# Editing a nanobody against a bacterial RyR domain-containing protein

The target was a bacterial RyR domain-containing protein, possibly a single domain of it.

Target sequence: MAGNSLYEGIPNELLQCVEELAKHVHDMWAEEKKRQGWSYGLHRDDTKKTSPCLIPYEDLPDYEKDYDRVTAVETIKFLINNGYTITKK

The site was mostly helical, with neighbouring loops at its edges, and the binder was a nanobody (VHH).

Starting sequence: QVQLQESGGGLVQAGGSLRLSCAVSGITFSISHLYWYRQAPGKQRELVAIIYINGYIKYADSAKGRFTISRDNTKNTVYLQMDNLKPEDTAVYYCNADYFKDDYWGQGTQVTVSS

Backbone model:
Amino acid sequence: MAGNSLYEGIPNELLQCVEELAKHVHDMWAEEKKRQGWSYGLHRDDTKKTSPCLIPYEDLPDYEKDYDRVTAVETIKFLINNGYTITKK
Amino acid sequence: QVQLQESGGGLVQAGGSLRLSCAVSGITFSISHLYWYRQAPGKQRELVAIIYINGYIKYADSAKGRFTISRDNTKNTVYLQMDNLKPEDTAVYYCNADYFKDDYWGQGTQVTVSS
Repeated sequence: MAGNSLYEGIPNELLQCVEELAKHVHDMWAEEKKRQGWSYGLHRDDTKKTSPCLIPYEDLPDYEKDYDRVTAVETIKFLINNGYTITKK
Repeated sequence: QVQLQESGGGLVQAGGSLRLSCAVSGITFSISHLYWYRQAPGKQRELVAIIYINGYIKYADSAKGRFTISRDNTKNTVYLQMDNLKPEDTAVYYCNADYFKDDYWGQGTQVTVSS
């Protein structure tokens, strides 16, 4: 039970950074997909180039936001574990 | 060629247990998020459980406390342990792997829970 937290190992002062980074990662993915001709569709369809995730980050279901939050958390933890200090100016 | 093969379904009495397995090939399993979904006759497919690449786990409310998702990266297999099964758990269960936001689906395995 303890240790099954999405944000384990993330200092409290960086929690907002995790959320902002998760949104940024999603937005960059969505921008590239749209450039490639993809659009929103209820189901993923590689032939029609549709994805249900081609919506704003804020509108994603929580488990889809958690996909991007995992990316952000693991990135920040990698930096910390390799001896970097992260401070907000 | 990506393949997801579910197994372990069957007929079980209410209160019983089943363990589903899903063997995955054709993608790098260790950097895939793994999902179990289910679909009962006449209903929309619904999420049951997720295990992310870093081990974080999420359950649907209907599964919480009764089902356990796990993964074995050495066998490229994701599991769903289902305990205290109820007739309303009757459905086809599907595994899904998300690999760089490309999702791949298995063919499904039938779980039938008799009262």

Structures and outcomes alike were computed, not measured: each effect on binding was inferred from a predicted complex and how its interface scored. Numbering is sequential along each chain and follows no antibody scheme.

At the start, the binder's Tyr35, Leu47 and Ile50 surrounded target Tyr63, while its His33 and Asp98 met target Tyr67. CDR2 stretched across target Asp66, Val70 and Glu74 to the N-terminal loop, and CDR3 formed salt bridges with target Arg44 and Asp68. A script chose the edits and applied each set to the best design so far, called the incumbent.

## Design 1: Y52L + Y56F

Y52L + Y56F scored far below the starting design, which remained the incumbent. In CDR2, Tyr52 had hydrogen-bonded to the backbone of target Tyr63 and rested against Asp66, Tyr67 and Val70, while binder Tyr56 lay along the target's N-terminal loop. The variant could not be placed reliably. Leucine cannot make that hydrogen bond, a plausible cost, although both tyrosines changed together.

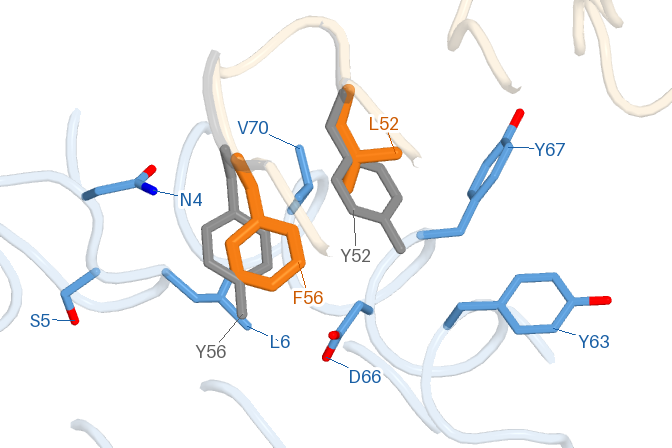
Y52L + Y56F laid onto the earlier pose near target Leu6, Tyr63 and Tyr67, with old side chains gray, new ones orange and target residues blue. Here and below, any dashes link polar atoms that lie close in one sampled model; the discussion ignores those that don't recur across predictions.

## Design 2: N54L + I57K

With N54L + I57K, both in CDR2, the design scored far below the incumbent. Binder Asn54 had touched target Val70 and hydrogen-bonded to Glu74, whereas binder Ile57 only grazed target Asn4. No dependable pose emerged, but replacing an amide with a hydrocarbon may have left the Glu74 carboxylate without a partner.

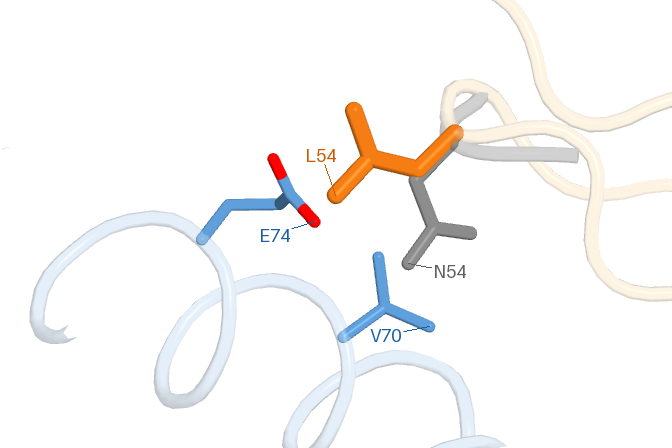
N54L laid onto the earlier pose, beside target Val70 and Glu74.

## Design 3: Y35F + N54Q

The pair Y35F + N54Q scored far below the incumbent. CDR1 Tyr35, which lay against target Tyr63, lost its hydroxyl, and the binder amide facing target Glu74 moved outward by one carbon. The resulting pose was uncertain. The bond to Glu74 may depend on asparagine's shorter reach, though Y35F could also have contributed.

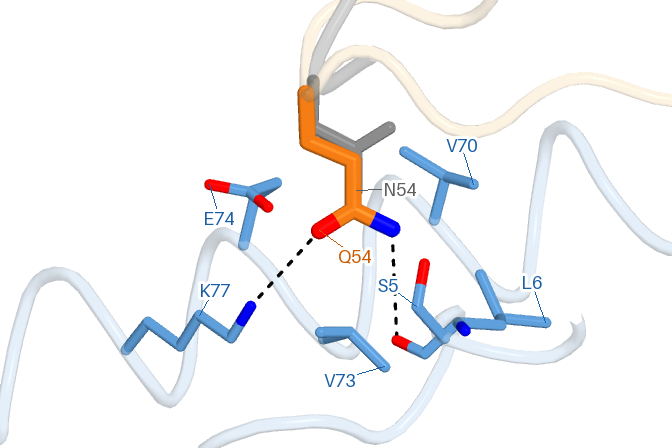
N54Q among target Leu6, Val70, Glu74 and Lys77.

## Design 4: I31A + H33L + I53Y + K58R

I31A + H33L + I53Y + K58R scored above the incumbent, and all four edits were carried forward. In CDR2, Ile53 had only brushed target Val70; Tyr53 lay against Tyr67 and Val70 and hydrogen-bonded to the side chain and backbone of target Thr71. Binder Arg58 kept the salt bridge to target Asp66 but not the one to Asp62. In CDR1, Leu33 took over histidine's contact with target Tyr67, which Ala31 just reached.

Tyrosine's ring and hydroxyl plausibly suited this partly polar patch, offsetting losses such as binder Lys101's backbone hydrogen bonds, but no edit was tested alone.

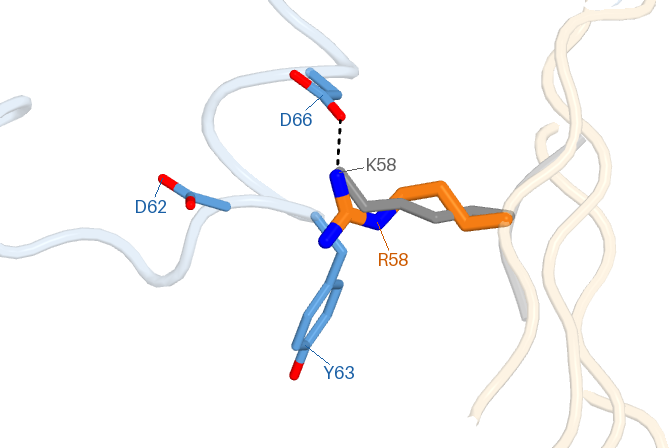
K58R beside target Asp62, Tyr63 and Asp66.

## Design 5: Y52R + Y53L + D98Y + Y104Q

Combining Y52R + Y53L + D98Y + Y104Q put the score far below the new incumbent's. Two CDR2 rings that had covered target Tyr67 and Val70 disappeared, along with their hydroxyls. In CDR3, Asp98 had sat against target Tyr67, near the like-charged Glu64, and binder Tyr104 had skimmed target Arg44. With no trustworthy pose, one can only suspect that losing the rings outweighed any relief of repulsion.

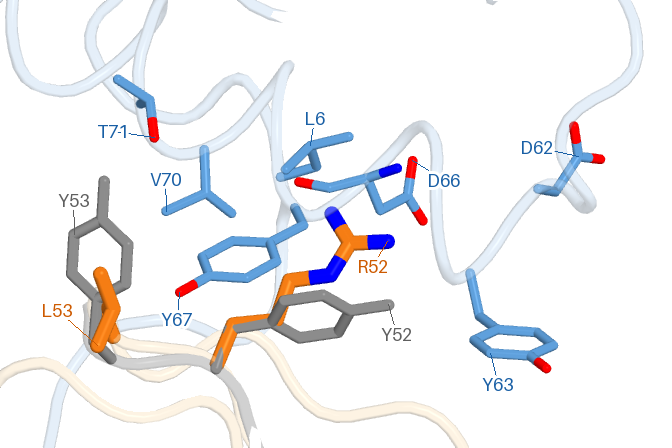
Y52R + Y53L laid onto the earlier pose, near target Tyr63, Tyr67, Val70 and Thr71.

## Design 6: S32A + I50M

S32A + I50M scored far below the incumbent. In CDR2, Met50 met target Tyr63 as isoleucine had, and in CDR1, Ala32 lightly touched target Tyr67, where serine had made no lasting contact. Elsewhere, binder Arg58 lost its packing against target Asp62 and Tyr63, and binder Tyr56 left target Asp66. The cost may therefore have come through disturbed neighbours.

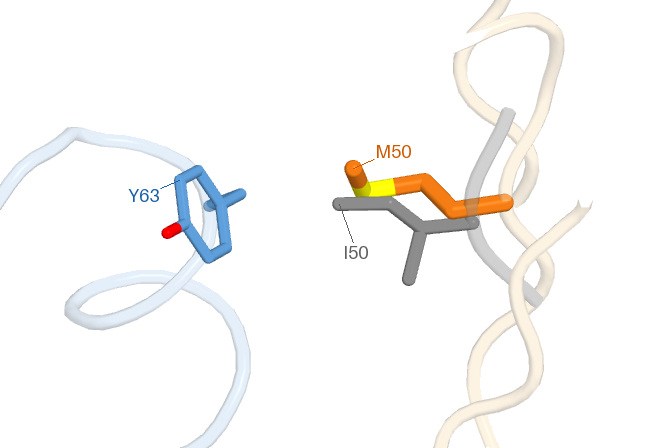
I50M next to target Tyr63.

## Design 7: R58N + F100G

The design carrying R58N + F100G scored far below the incumbent. CDR2 Asn58 scarcely reached target Asp66, giving up arginine's salt bridge and packing. In CDR3, Gly100 kept the backbone hydrogen bond to target Tyr67, but binder Asp98 no longer rested on that residue, and binder Tyr56 also lost contacts. Glycine may have loosened the loop, an effect inseparable here from the lost salt bridge.

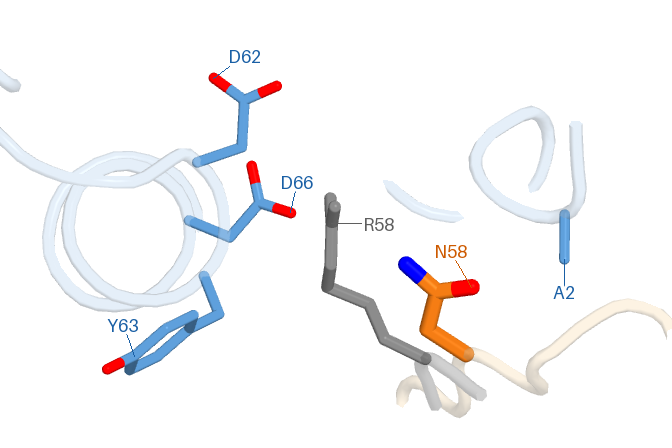
R58N near target Asp62, Tyr63 and Asp66.

## Design 8: Y35S + R58N

Y35S + R58N scored above the incumbent and replaced it. Neither new binder residue held a lasting contact, so their packing against target Tyr63 and the salt bridge to Asp66 were gone. However, the backbones of binder Ala31 and Asp98 gained hydrogen bonds to target Tyr67, and binder Lys101 reached target His26.

Smaller side chains perhaps let the binder settle differently. The salt bridge was dispensable in this setting, which casts suspicion on F100G in the previous design.

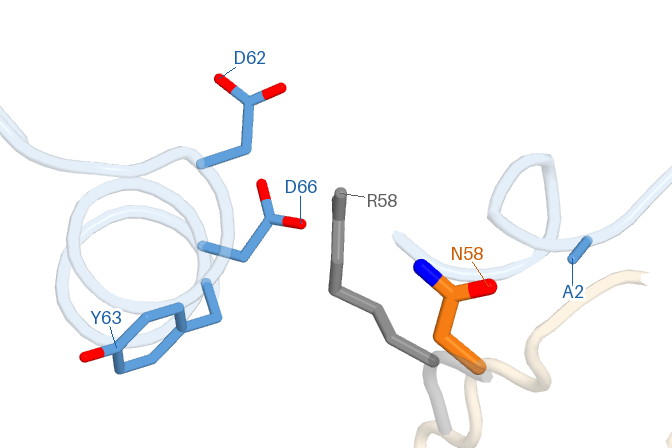
R58N with target Ala2, Asp62, Tyr63 and Asp66.

## Design 9: L33I + Y56T

After L33I + Y56T, the score fell far below the incumbent's. CDR1 Ile33 still met target Tyr67, but CDR2 Thr56 hardly reached target Ser5 and Leu6, which tyrosine had covered. Target Tyr67 also lost its packing with binder Tyr52 and its bond to the Asp98 backbone. Threonine was probably too short for the N-terminal loop, although isoleucine's branching may have mattered too.

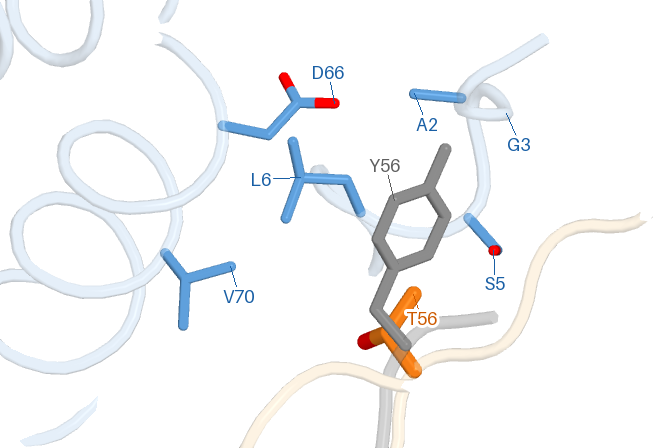
Y56T near target Ser5, Leu6, Asp66 and Val70.

## Design 10: Y56R + D103L

Y56R + D103L scored far below the incumbent. Binder Arg56 lay along target Asn4, Ser5 and Leu6 and hydrogen-bonded to the Ser5 backbone. In CDR3, Leu103 met target Pro52, whereas aspartate had faintly touched target Arg44. These added contacts did not explain the drop.

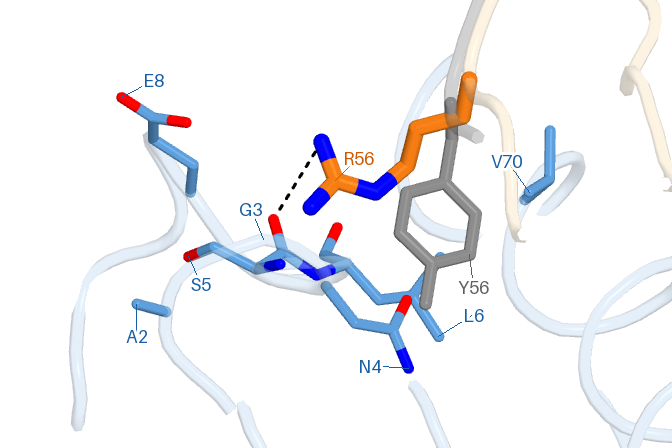
Y56R beside target Asn4, Ser5, Leu6 and Glu8.

## Design 11: Y53W + K101L

With Y53W + K101L, the design scored far below the incumbent. CDR3 Lys101 had lain against target His26, Trp29 and Cys53, hydrogen-bonding to His26 and forming a salt bridge with Asp68. Leucine retained only the Trp29 contact. Binder Trp53 touched target Val70 and Glu74, abandoning Tyr67 and the Thr71 hydrogen bond. Both edits removed polar interactions, and either could account for the result.

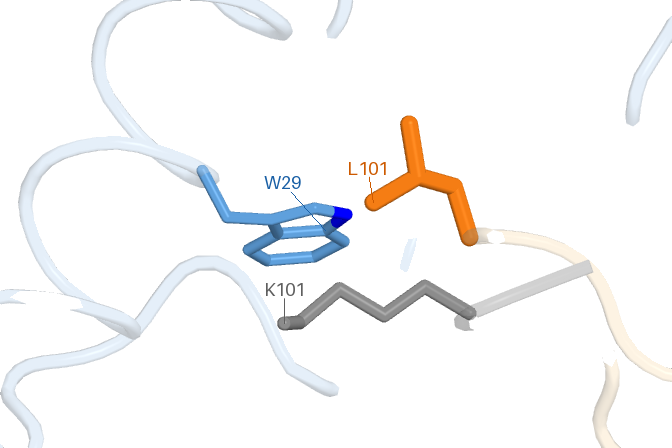
K101L beside target Trp29, with the old binder laid onto the new pose.

## Design 12: S32N + F100L

S32N + F100L scored far below the incumbent. CDR1 Asn32 lost serine's faint contact with target Tyr67, while the backbone of CDR3 Leu100 bonded to target Trp29 as well as Tyr67. The backbone bonds from binder Ala31 and Asp98 to Tyr67 vanished, suggesting a poorer fit of both loops around that residue.

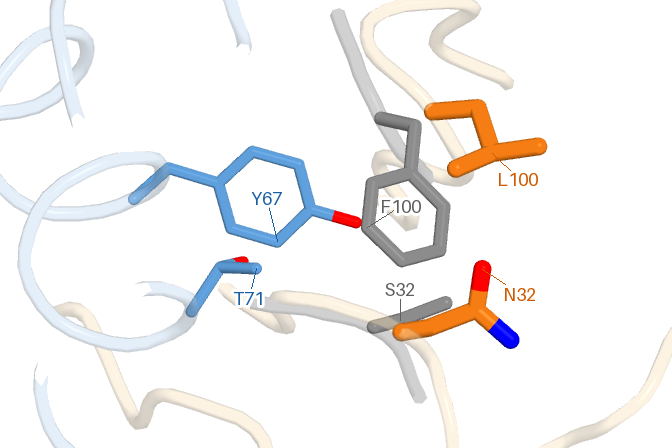
S32N + F100L near target Tyr67 and Thr71.

## Design 13: S32N + Y59S

The score for S32N + Y59S was far below the incumbent's. This time binder Asn32 pressed against target Tyr67, while CDR2 position 59 made no stable contact before or after. Binder Tyr53 lost its hold on target Tyr67 and Thr71, and binder Ala31 again lost its backbone bond. That loss in both S32N designs suggests that asparagine disturbed CDR1.

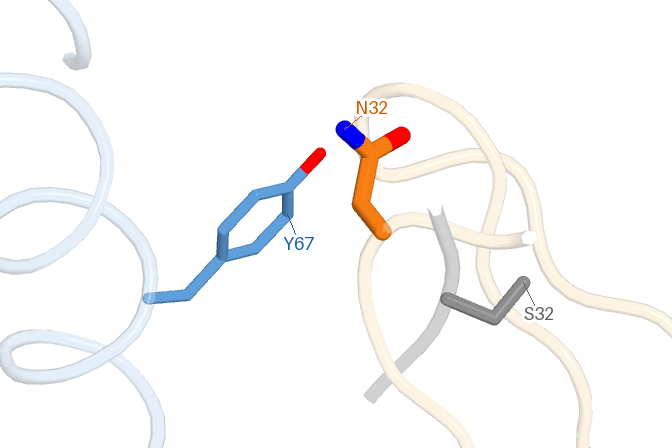
S32N next to target Tyr67.

## Design 14: A31Y + Y59Q

A31Y + Y59Q scored about level with the incumbent, which was retained. Binder residue 31 still bonded to target Tyr67 through its backbone, and binder residue 59 remained out of contact. A main-chain bond can survive a change of side chain, which probably explains the tolerance.

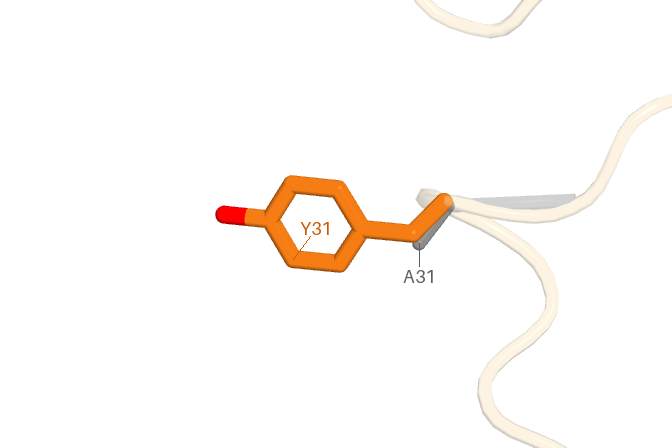
A31Y, with no target residue close enough to draw.

## Design 15: A31W + N58S

A31W + N58S roughly tied with the incumbent and was not carried forward. Even tryptophan preserved the backbone bond from binder position 31 to target Tyr67. Binder Ser58, like asparagine, had no regular partner, so neither side chain appeared to contribute much.

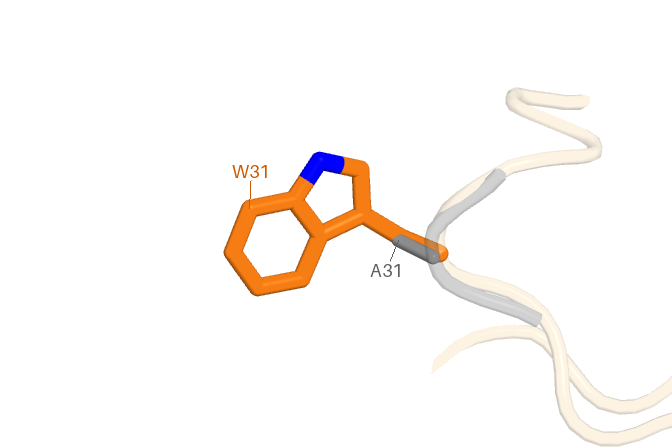
A31W, with no target residue within drawing distance.

## Design 16: Y99K + D102S

The CDR3 pair Y99K + D102S scored far below the incumbent. Binder position 99 stayed at the fringe of target Tyr67. Binder Ser102 hydrogen-bonded to target Arg44, where aspartate had rested, but the binder's Asp98, Lys101 and Tyr104 each lost some packing. Making the loop more positive near an arginine may have cost more than the new bonds returned.

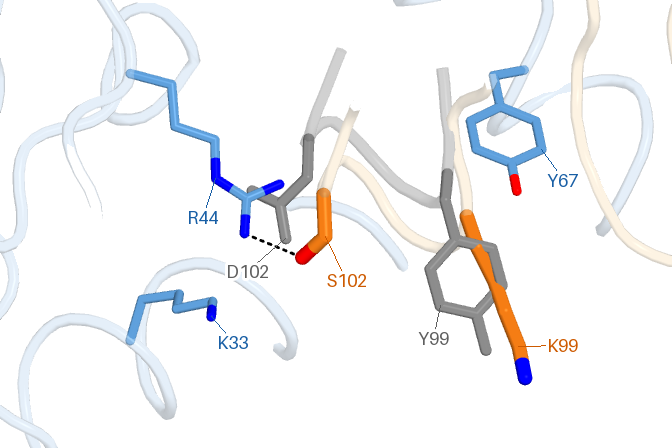
Y99K + D102S near target Lys33, Arg44 and Tyr67.

## Design 17: A31I + I50M

A31I + I50M scored above the incumbent and took its place. Binder Ile31, the starting residue restored, kept the backbone bond to target Tyr67, and binder Met50 kept the contact with target Tyr63, so the contacts left the gain unexplained. I50M had fared badly alongside S32A, when the binder still had Tyr35 and Arg58. Either S32A caused that loss, or methionine's value probably depended on its surroundings.

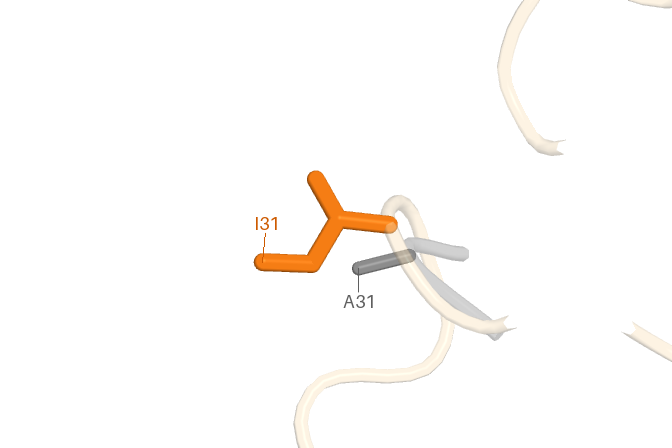
A31I, with no target residue near enough to show.

## Design 18: N54F + G55Y + Y56I + D98E

N54F + G55Y + Y56I + D98E scored far below the incumbent. CDR2 lost the amide bonded to target Glu74, a flexible glycine and the ring covering the target's N-terminal loop. In CDR3, Glu98 kept a negative charge at a position that had been close to target Glu64. No reliable pose was predicted, so crowding in CDR2 is only a possible cause.

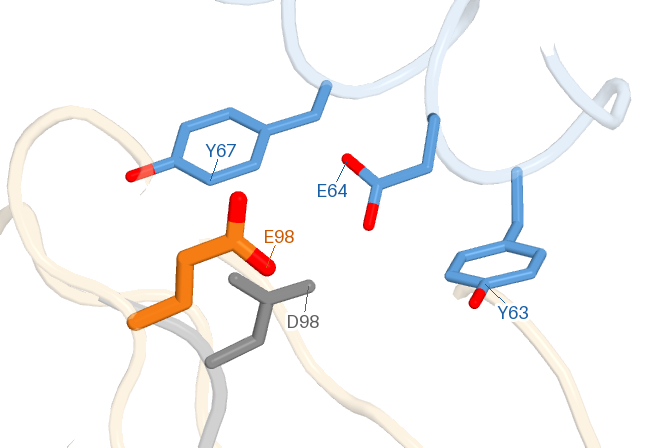
D98E beside target Tyr63, Glu64 and Tyr67.

## The resulting design: H33L + Y35S + I50M + I53Y + K58N

Design 17 was the best overall and scored far above the start, with a confidently predicted interface. It accumulated the edits of designs 4, 8 and 17, with binder position 31 returning to isoleucine.

Final sequence: QVQLQESGGGLVQAGGSLRLSCAVSGITFSISLLSWYRQAPGKQRELVAMIYYNGYINYADSAKGRFTISRDNTKNTVYLQMDNLKPEDTAVYYCNADYFKDDYWGQGTQVTVSS

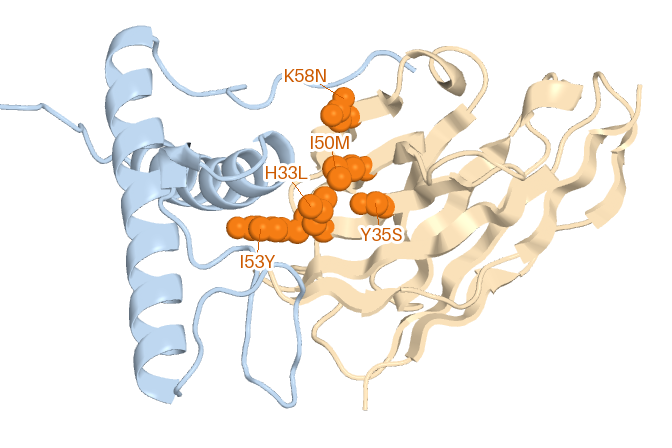
The final complex, with the target pale blue, the binder pale orange and side chains that differ from the start as orange spheres.

## What this target wants from a binder

The predictions favored a binder that enclosed target Tyr67, using packing from Leu33, Tyr52, Tyr53, Asp98 and Phe100 and backbone hydrogen bonds from positions 31, 98 and 100. In CDR2, they favored tyrosines at 52 and 53, bonding to target Tyr63 and Thr71, a short amide at 54 for target Glu74, and tyrosine at 56 along the target's N-terminal loop. Hydrophobic Met50 covered target Tyr63. In CDR3, they favored complementary charges: Lys101 for target Asp68, and Asp102 for target Lys33 and Arg44.

Binder position 31 accepted both small and bulky side chains, and small polar residues served at 35 and 58 when introduced together. The predictions disfavored designs that replaced the binder's Ser32, Asn54, Phe100 or contacting CDR2 tyrosines, or that removed its CDR3 charges, even when new contacts appeared. Because edits always came in groups, each of these single-position preferences remains an inference.